The target is epididymal secretory protein E1 from Mirini, a tribe of plant bugs. Its sequence is: MRPYVILVVLLAIHRCSCVTPHSDCQNLPTFPSVSIGDCTEQPCKLKSGTTVKFDLSILVRGYVTSMKVKVNAYAMGATVAYPLPNDDVCAGLTDAECPLDDGELVNFQLLFPVLDSFPAVPCIATVTVTSDQGVQGCMTASLQVVR

The site is a largely nonpolar surface of strands and adjoining loops, which a 94-residue helical minibinder meets with its first and third helices. The binder starts as: GLEGLSPEERRRELRRRGAEERGRLRVEFERLLQEKGANQEWMEEREEEAEQMLRDAQRIYKNSKDEQERGEAEFNMVILEAFLRRLAALRAQQ

The two are predicted to dock like this:
Amino acid sequence: MRPYVILVVLLAIHRCSCVTPHSDCQNLPTFPSVSIGDCTEQPCKLKSGTTVKFDLSILVRGYVTSMKVKVNAYAMGATVAYPLPNDDVCAGLTDAECPLDDGELVNFQLLFPVLDSFPAVPCIATVTVTSDQGVQGCMTASLQVVR
Amino acid sequence: GLEGLSPEERRRELRRRGAEERGRLRVEFERLLQEKGANQEWMEEREEEAEQMLRDAQRIYKNSKDEQERGEAEFNMVILEAFLRRLAALRAQQ
């Protein structure tokens, strides 16, 4: 085996997605893979004034023609929906297009703008993807907006 | 983990884990507030800053014709109001 082939395989392994620690939602489908920016431990530090990438894999359930993403934040005893600029999951698929068949494994990228106007408080975000066939994935993660 | 649990047992365990995580978040933030809140200058600065951000968010919510901007302002209003209530409660303990 040539040395360069071994090196390329090792680099590919090191470049595999960084899995972000997260929690499942109660009685809902999970995302097989979750990456939030370069976060490898909770709370994920999100720098204000930047856009953070949420990369979520989805194991498709049913014949899906449309999908929407919702982000809810729990902070300081309040739960509030975050108004995403674009909630269209089909438009955010990086390796597929809707409609999708049952059992497909697809990758969705959510571009999350961390506004300078956000209070720098810790929160728990719940990310839910829902299709015309029902919930396709749900997860929670602890986040902290930082400067 | 969750393997071997019935659907109802899984639901209960996930609910318990969710409540536990929210409890840890609350405790950690309360600890921070207790530590920093002993400094009256810090408290006053944070309260003034939060009140100004709240006024700005309220103005945007009332006046903006952009639904996205109003939604972001509403999000900020909810969080800032909760933060200010917590600061007021902390001050009352002191």

All structures and effects on binding here come from computational prediction, not from measurement. Each step makes substitutions in the best design so far and is compared with it.

## Step 1: Positions 26, 31 and 74

Binder Arg26 hydrogen-bonds to target Tyr74, while binder Arg31 and Glu74 make no steady contact. Which way does predicted affinity move with Arg26 to Asp, Arg31 to Gln and Glu74 to Tyr?

Upward, and all three are carried forward. Asp26 keeps the hydrogen bond, Gln31 stays off the target, and the binder's new Tyr74 rests against target Val80. Covering that nonpolar side chain may help, but this step cannot divide the credit.

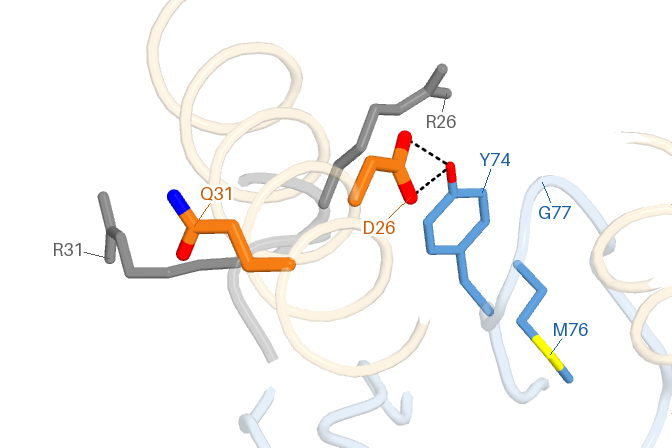
Arg26 to Asp and Arg31 to Gln near target Tyr74 and Met76, with old side chains gray, new ones orange and target residues blue. Throughout, dashed lines are the polar contacts of just the one model drawn; a bond that most other predictions lack is treated as absent in the text.

## Step 2: Position 75

Binder Phe75, in the third helix, lies against target Val80, Tyr82, Pro83, Leu115 and Phe118. What happens to predicted affinity with Phe75 to Leu?

It falls sharply, and no reliable binding arrangement emerges. Leucine is hydrophobic too, but probably cannot fill the space occupied by the broad, flat ring.

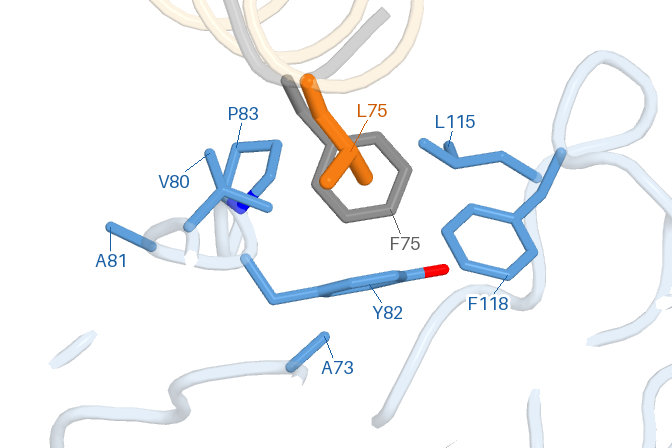
Phe75 to Leu among target Val80, Tyr82, Pro83, Leu115 and Phe118.

## Step 3: Positions 71, 75 and 79

Binder Gly71 grazes target Pro83, Phe75 fills its hydrophobic patch, and Ile79 touches target Val80 and Pro119. What verdict would you give Gly71 to Met, Phe75 to Ser and Ile79 to Phe?

Very unfavourable for predicted binding, with the binder's placement left uncertain. Losing the Phe75 ring could be enough, though the two bulkier residues may also crowd the interface.

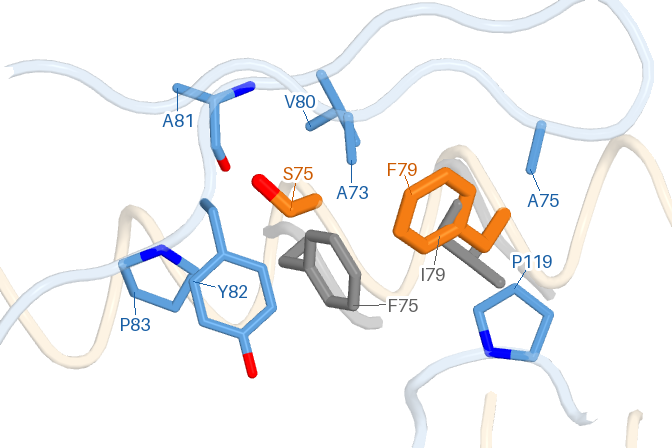
Ile79 to Phe and Phe75 to Ser, overlaid on the earlier pose near target Val80, Tyr82 and Pro119.

## Step 4: Position 29

Binder Phe29, in the first helix, contacts target Met76 and Val121. Should Phe29 to Tyr be a priority when choosing binders to make?

Yes; predicted binding rises greatly, and Tyr29 is kept. It retains both contacts and adds target Pro122, while binder Met53 reaches target Pro119. The ring seems to settle more fully against these loops, although its hydroxyl shows no hydrogen bond to the target here.

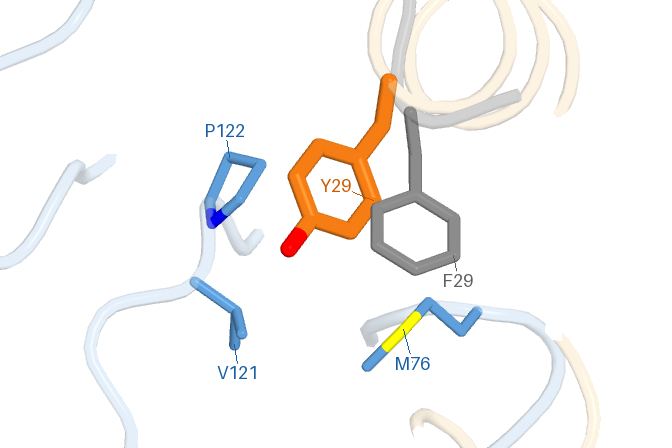
Phe29 to Tyr beside target Met76, Val121 and Pro122.

## Step 5: Position 82

Binder Ala82 nestles against target Met76. What consequence does Ala82 to Ser have for modelled binding?

It becomes much weaker. Ser82 hydrogen-bonds to the backbone of target Met76, but the nonpolar contact disappears. The new bond probably fails to repay the cost of stripping water from a hydroxyl.

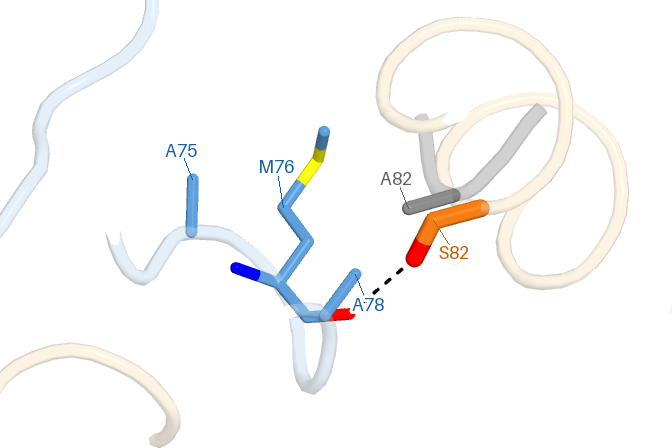
Ala82 to Ser beside target Ala75, Met76 and Ala78.

## Step 6: Positions 17, 83 and 86

Binder Phe83 and Arg86 both lean on target Met76, whereas Arg17 has no steady partner. Would Arg17 to Leu, Phe83 to Tyr and Arg86 to Asn strengthen the predicted grip?

No, the predicted grip is far weaker. Leu17 stays off the target and Tyr83 still meets Met76, but the shorter Asn86 scarcely reaches it. Poorer cover of this methionine is one possible cause.

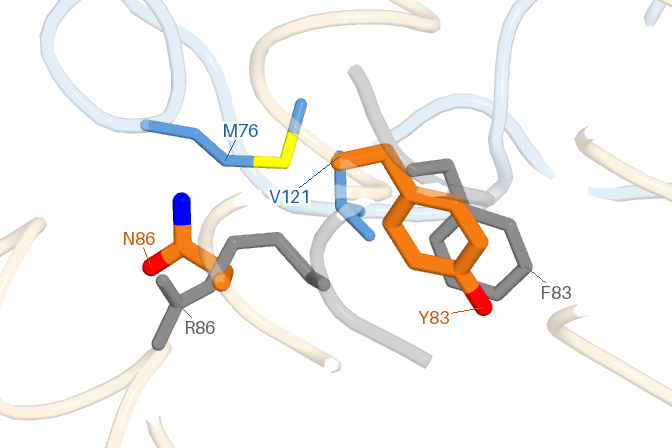
Phe83 to Tyr and Arg86 to Asn near target Met76 and Val121.

## Step 7: Position 26

Binder Asp26 lies against target Tyr74 and hydrogen-bonds to it. Where does computed affinity go with Asp26 to Arg, which restores the starting residue?

Steeply downward. Arg26 makes both kinds of contact, but binder Arg10, Leu14 and Glu21 lose contacts of their own. The short, acidic side chain may seat this arginine-rich helix better, which suggests that Asp26 contributed in step 1.

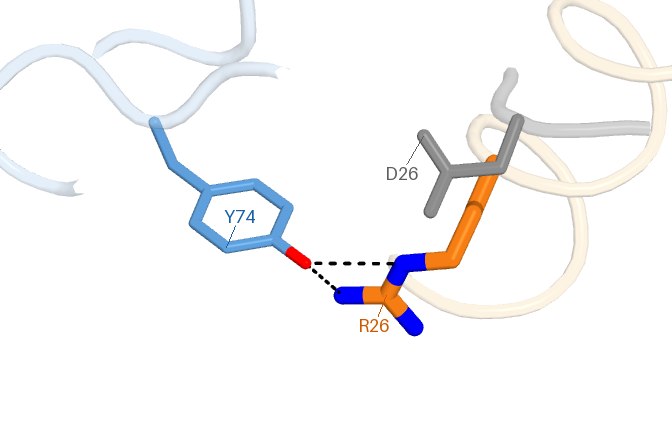
Asp26 to Arg beside target Tyr74, with the old binder overlaid on the new pose.

## Step 8: Position 34

Binder Gln34, late in the first helix, has no lasting contact with the target. How does predicted affinity respond to Gln34 to Arg?

It drops a long way. Arg34 has no partner either; elsewhere, binder Arg86 gains a hydrogen bond to the backbone of target Met76, and binder Met53 leaves target Pro119. These changes offer no clear explanation.

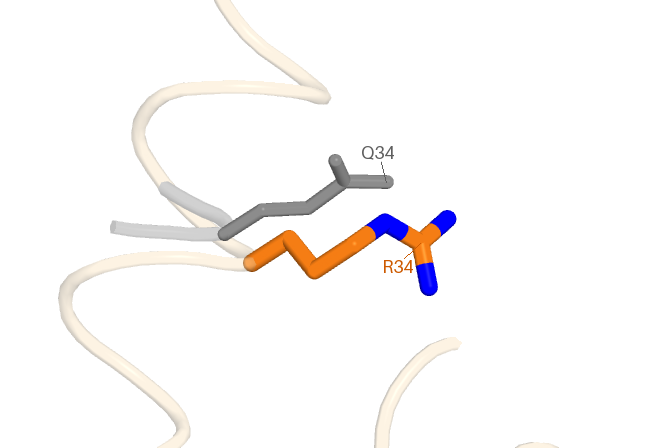
Gln34 to Arg, with no target residue close enough to draw.

## Step 9: Positions 29, 78 and 86

Binder Tyr29 touches target Met76, Val121 and Pro122, while binder Val78 meets target Val80 and Arg86 meets Met76. How would you judge Tyr29 to Arg, Val78 to Glu and Arg86 to Glu?

Strongly unfavourable in the prediction, which yields no dependable complex. Charged groups replace two residues facing nonpolar surface, where burial is likely costly, though no single substitution can be blamed.

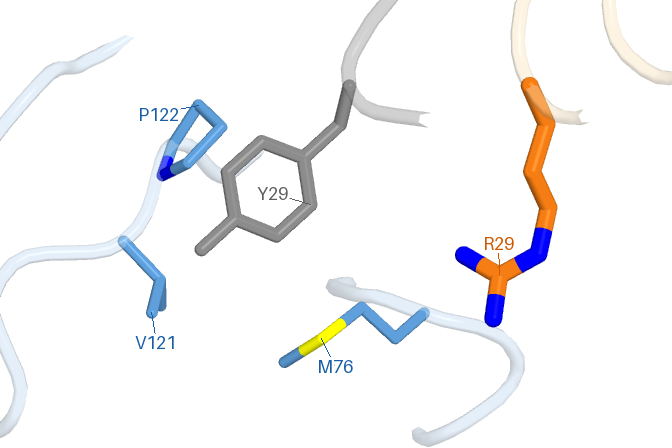
Tyr29 to Arg, overlaid on the earlier pose near target Met76, Val121 and Pro122.

## Step 10: Positions 72, 78 and 83

Binder Glu72 contacts target Pro83, Leu115 and Phe118; binder Val78 and Phe83 rest on target Val80 and Met76, respectively. Do Glu72 to Met, Val78 to Ile and Phe83 to Tyr deserve priority?

No; predicted binding falls. The binder shifts, Met72 trades target Phe118 for Tyr82, Ile78 stays on Val80, and Tyr83 adds target Val121. Several first-helix contacts vanish, perhaps outweighing the local gains.

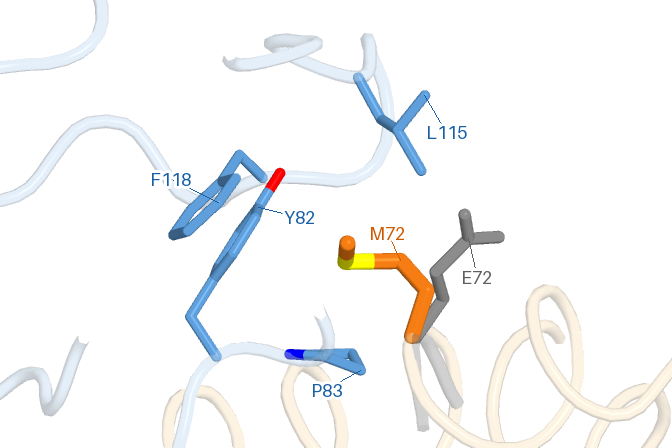
Glu72 to Met among target Tyr82, Pro83, Leu115 and Phe118.

## Step 11: Positions 14, 75 and 80

Binder Leu14 touches target Gln26, Leu80 touches target Pro119, and Phe75 sits among target Val80, Tyr82, Pro83 and Phe118. What do Leu14 to Gln, Phe75 to Tyr and Leu80 to Val mean for expected binding?

It is expected to be much weaker. In a shifted pose, Gln14 loses its contact, binder Val80 keeps Pro119, and Tyr75 gains target Ala73 but leaves Pro83 and Phe118. The hydroxyl may suit this hydrophobic patch poorly, though its effect is not isolated.

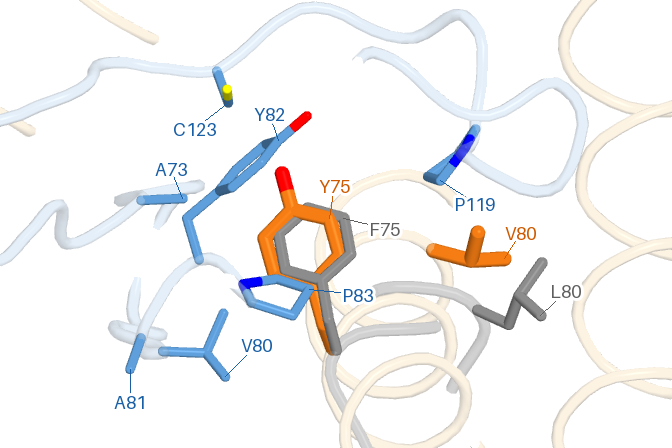
Phe75 to Tyr and Leu80 to Val near target Ala73, Val80, Tyr82 and Pro119.

## Step 12: Position 90

Binder Leu90, near the end of the third helix, makes no steady target contact. Would Leu90 to Ile tighten the modelled grip?

No, predicted binding stays roughly where it was, and Leu90 remains. Ile90 is also off the interface, so the similar side chain presumably changes little.

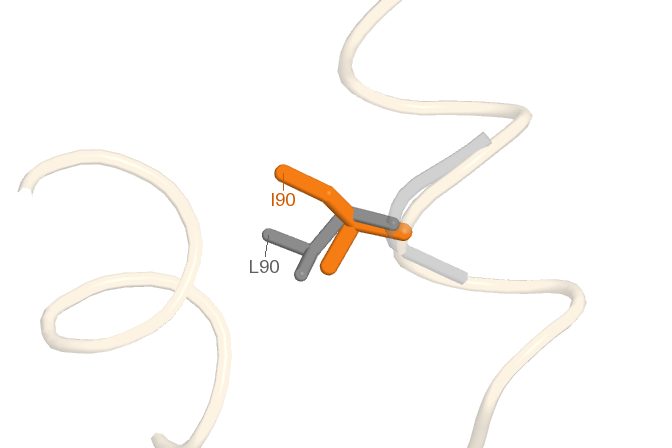
Leu90 to Ile, with no target residue within drawing range.

## Step 13: Position 83

Binder Phe83 presses on target Met76. In which direction does predicted affinity move with Phe83 to Tyr alone?

Far downward. Tyr83 keeps that contact, but binder Arg10, Glu21 and Asp26 each lose one. In this pose, accommodating the hydroxyl may disturb the first helix; it may also have contributed in steps 6 and 10.

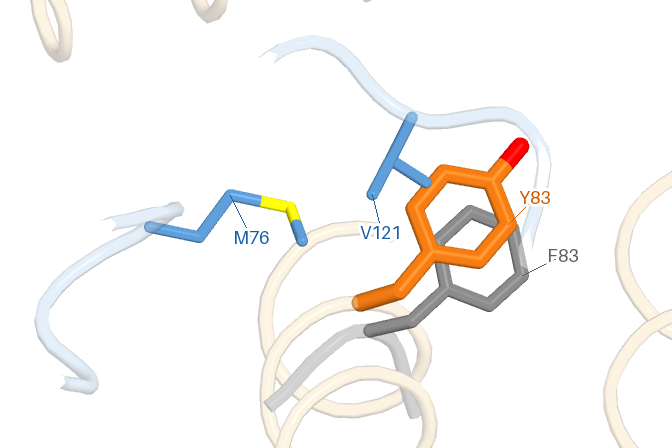
Phe83 to Tyr beside target Met76 and Val121.

## Step 14: Position 14

Binder Leu14 lies against target Gln26. What happens to computed affinity when Leu14 to Gln is introduced by itself?

It falls substantially. Gln14 still touches Gln26, but the binder loses hydrogen bonds to target Asn27 and the Ser117 backbone. Leucine may hold this end of the helix in place better, though the contacts leave the reason open.

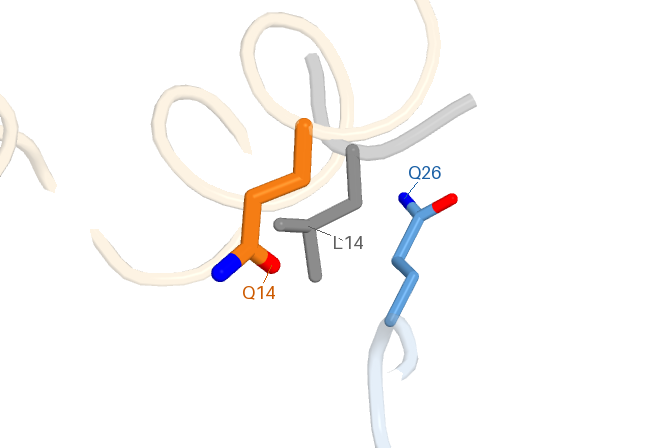
Leu14 to Gln beside target Gln26, with the old binder overlaid on the new pose.

## Step 15: Positions 25, 34 and 69

Binder Leu25 contacts target Tyr74, Pro122, Cys123 and Ile124, while Gln34 and Glu69 have no steady partners. What is your verdict on Leu25 to Met, Gln34 to Arg and Glu69 to Lys?

Favourable; predicted binding goes up, and all three are carried forward. Met25 keeps target Tyr74 and Ile124, and Arg34 and Lys69 stay off the target. The binder shifts, giving up contacts at Arg10, Leu14 and Glu21, while Tyr29 gains target Tyr74, Ala75 and a hydrogen bond to the Met76 backbone. Flexible methionine may permit this reseating, but that is untested. Arg34 fared badly alone, so its context evidently matters.

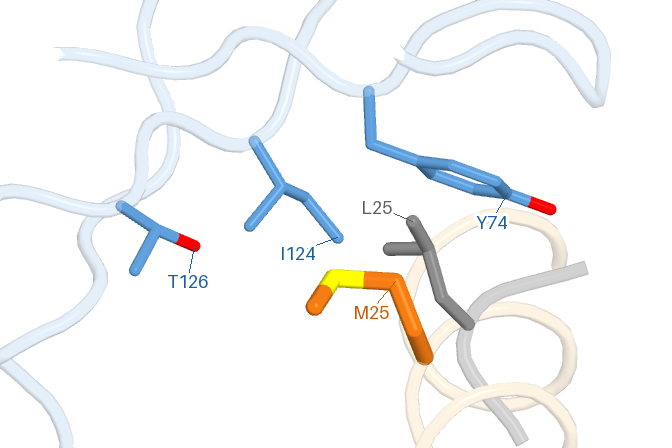
Leu25 to Met near target Tyr74, Ile124 and Thr126, with the old binder overlaid on the new pose.

## Step 16: Positions 26, 68 and 80

Binder Asp26 hydrogen-bonds to target Tyr74. Binder Gln68 bonds to the backbone of target Pro83 and touches Pro85, and binder Leu80 meets target Pro119. Should you prioritize Asp26 to Asn, Gln68 to Trp and Leu80 to Val?

No; predicted binding falls heavily, with no trustworthy pose. Bulky tryptophan may be unable to reproduce glutamine's backbone bond, but the lost charge at 26 or shorter reach at 80 could also matter.

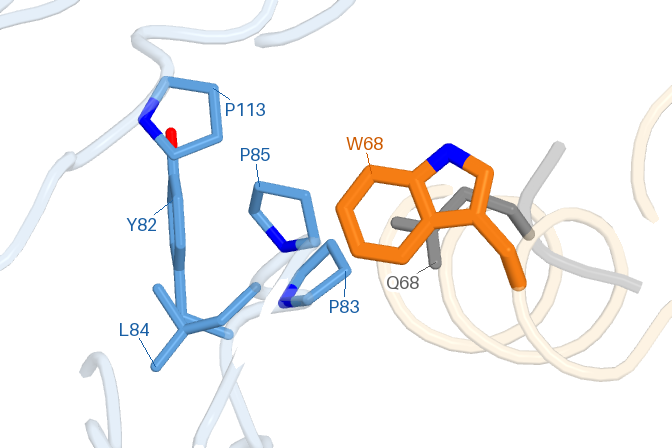
Gln68 to Trp near target Tyr82, Pro83 and Pro85.

## Step 17: Position 59

Binder Arg59, in the second helix, has no regular contact with the target. What follows for predicted binding from Arg59 to Gln?

Very little, so Arg59 stays. Gln59 has no target partner either, and this charge appears unimportant to the interface.

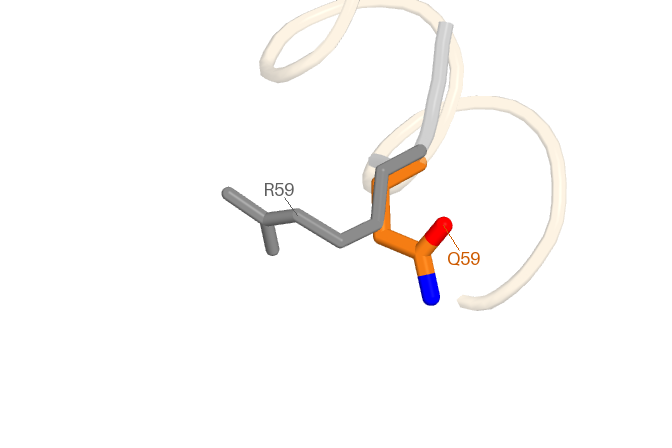
Arg59 to Gln, with no target residue near enough to show.

## Step 18: Positions 38, 83 and 90

Binder Phe83 now touches target Met76 and Val121, while Ala38, in a loop, and Leu90 make no steady contact. Would Ala38 to Lys, Phe83 to Tyr and Leu90 to Ile strengthen the computed grip?

No, it is predicted to be about the same, and none is kept. Lys38 and Ile90 stay off the target, and Tyr83 retains only Met76. As the binder shifts, Tyr29 loses its gains from step 15, but binder Leu14 and Glu21 recover their contacts. That trade may explain why Tyr83 is tolerated here.

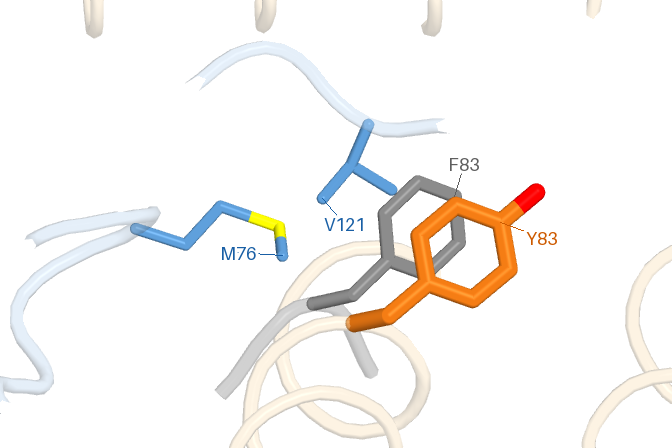
Phe83 to Tyr alongside target Met76 and Val121.

## The design and its target

The best design overall comes from step 15, with a confidently modelled interface and far better predicted binding than the start. It carries Met25, Asp26, Tyr29, Gln31, Arg34, Lys69 and Tyr74, and reads: GLEGLSPEERRRELRRRGAEERGRMDVEYEQLLREKGANQEWMEEREEEAEQMLRDAQRIYKNSKDEQKRGEAYFNMVILEAFLRRLAALRAQQ

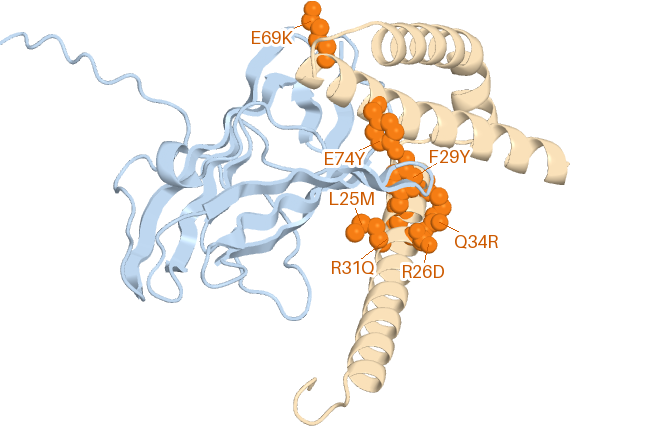
The final complex, with the target pale blue, the binder pale orange and side chains that differ from the start as orange spheres.

The predictions favor two aromatic anchors on the binder: Phe75 against target Val80, Tyr82 and Phe118, and Tyr29 against target Met76 and Pro122, where it also bonds to the backbone. Around them, they favor nonpolar cover, with binder Ala82 and Phe83 on target Met76, and binder Val78, Ile79 and Leu80 over target Val80 and Pro119. Binder Met25 on target Ile124 and binder Tyr74 on target Val80 fit this pattern, though neither is tested alone.

Among polar contacts, the predictions prefer binder Asp26 to arginine beside target Tyr74, and the best design retains the hydrogen bonds from binder Gln68 to target Pro83 and from Asn76 to target Ser117. They argue against shrinking Phe75, putting glutamine at 14, placing charges against the nonpolar patches, or adding a hydroxyl at 82 or, in most settings tried, at 83.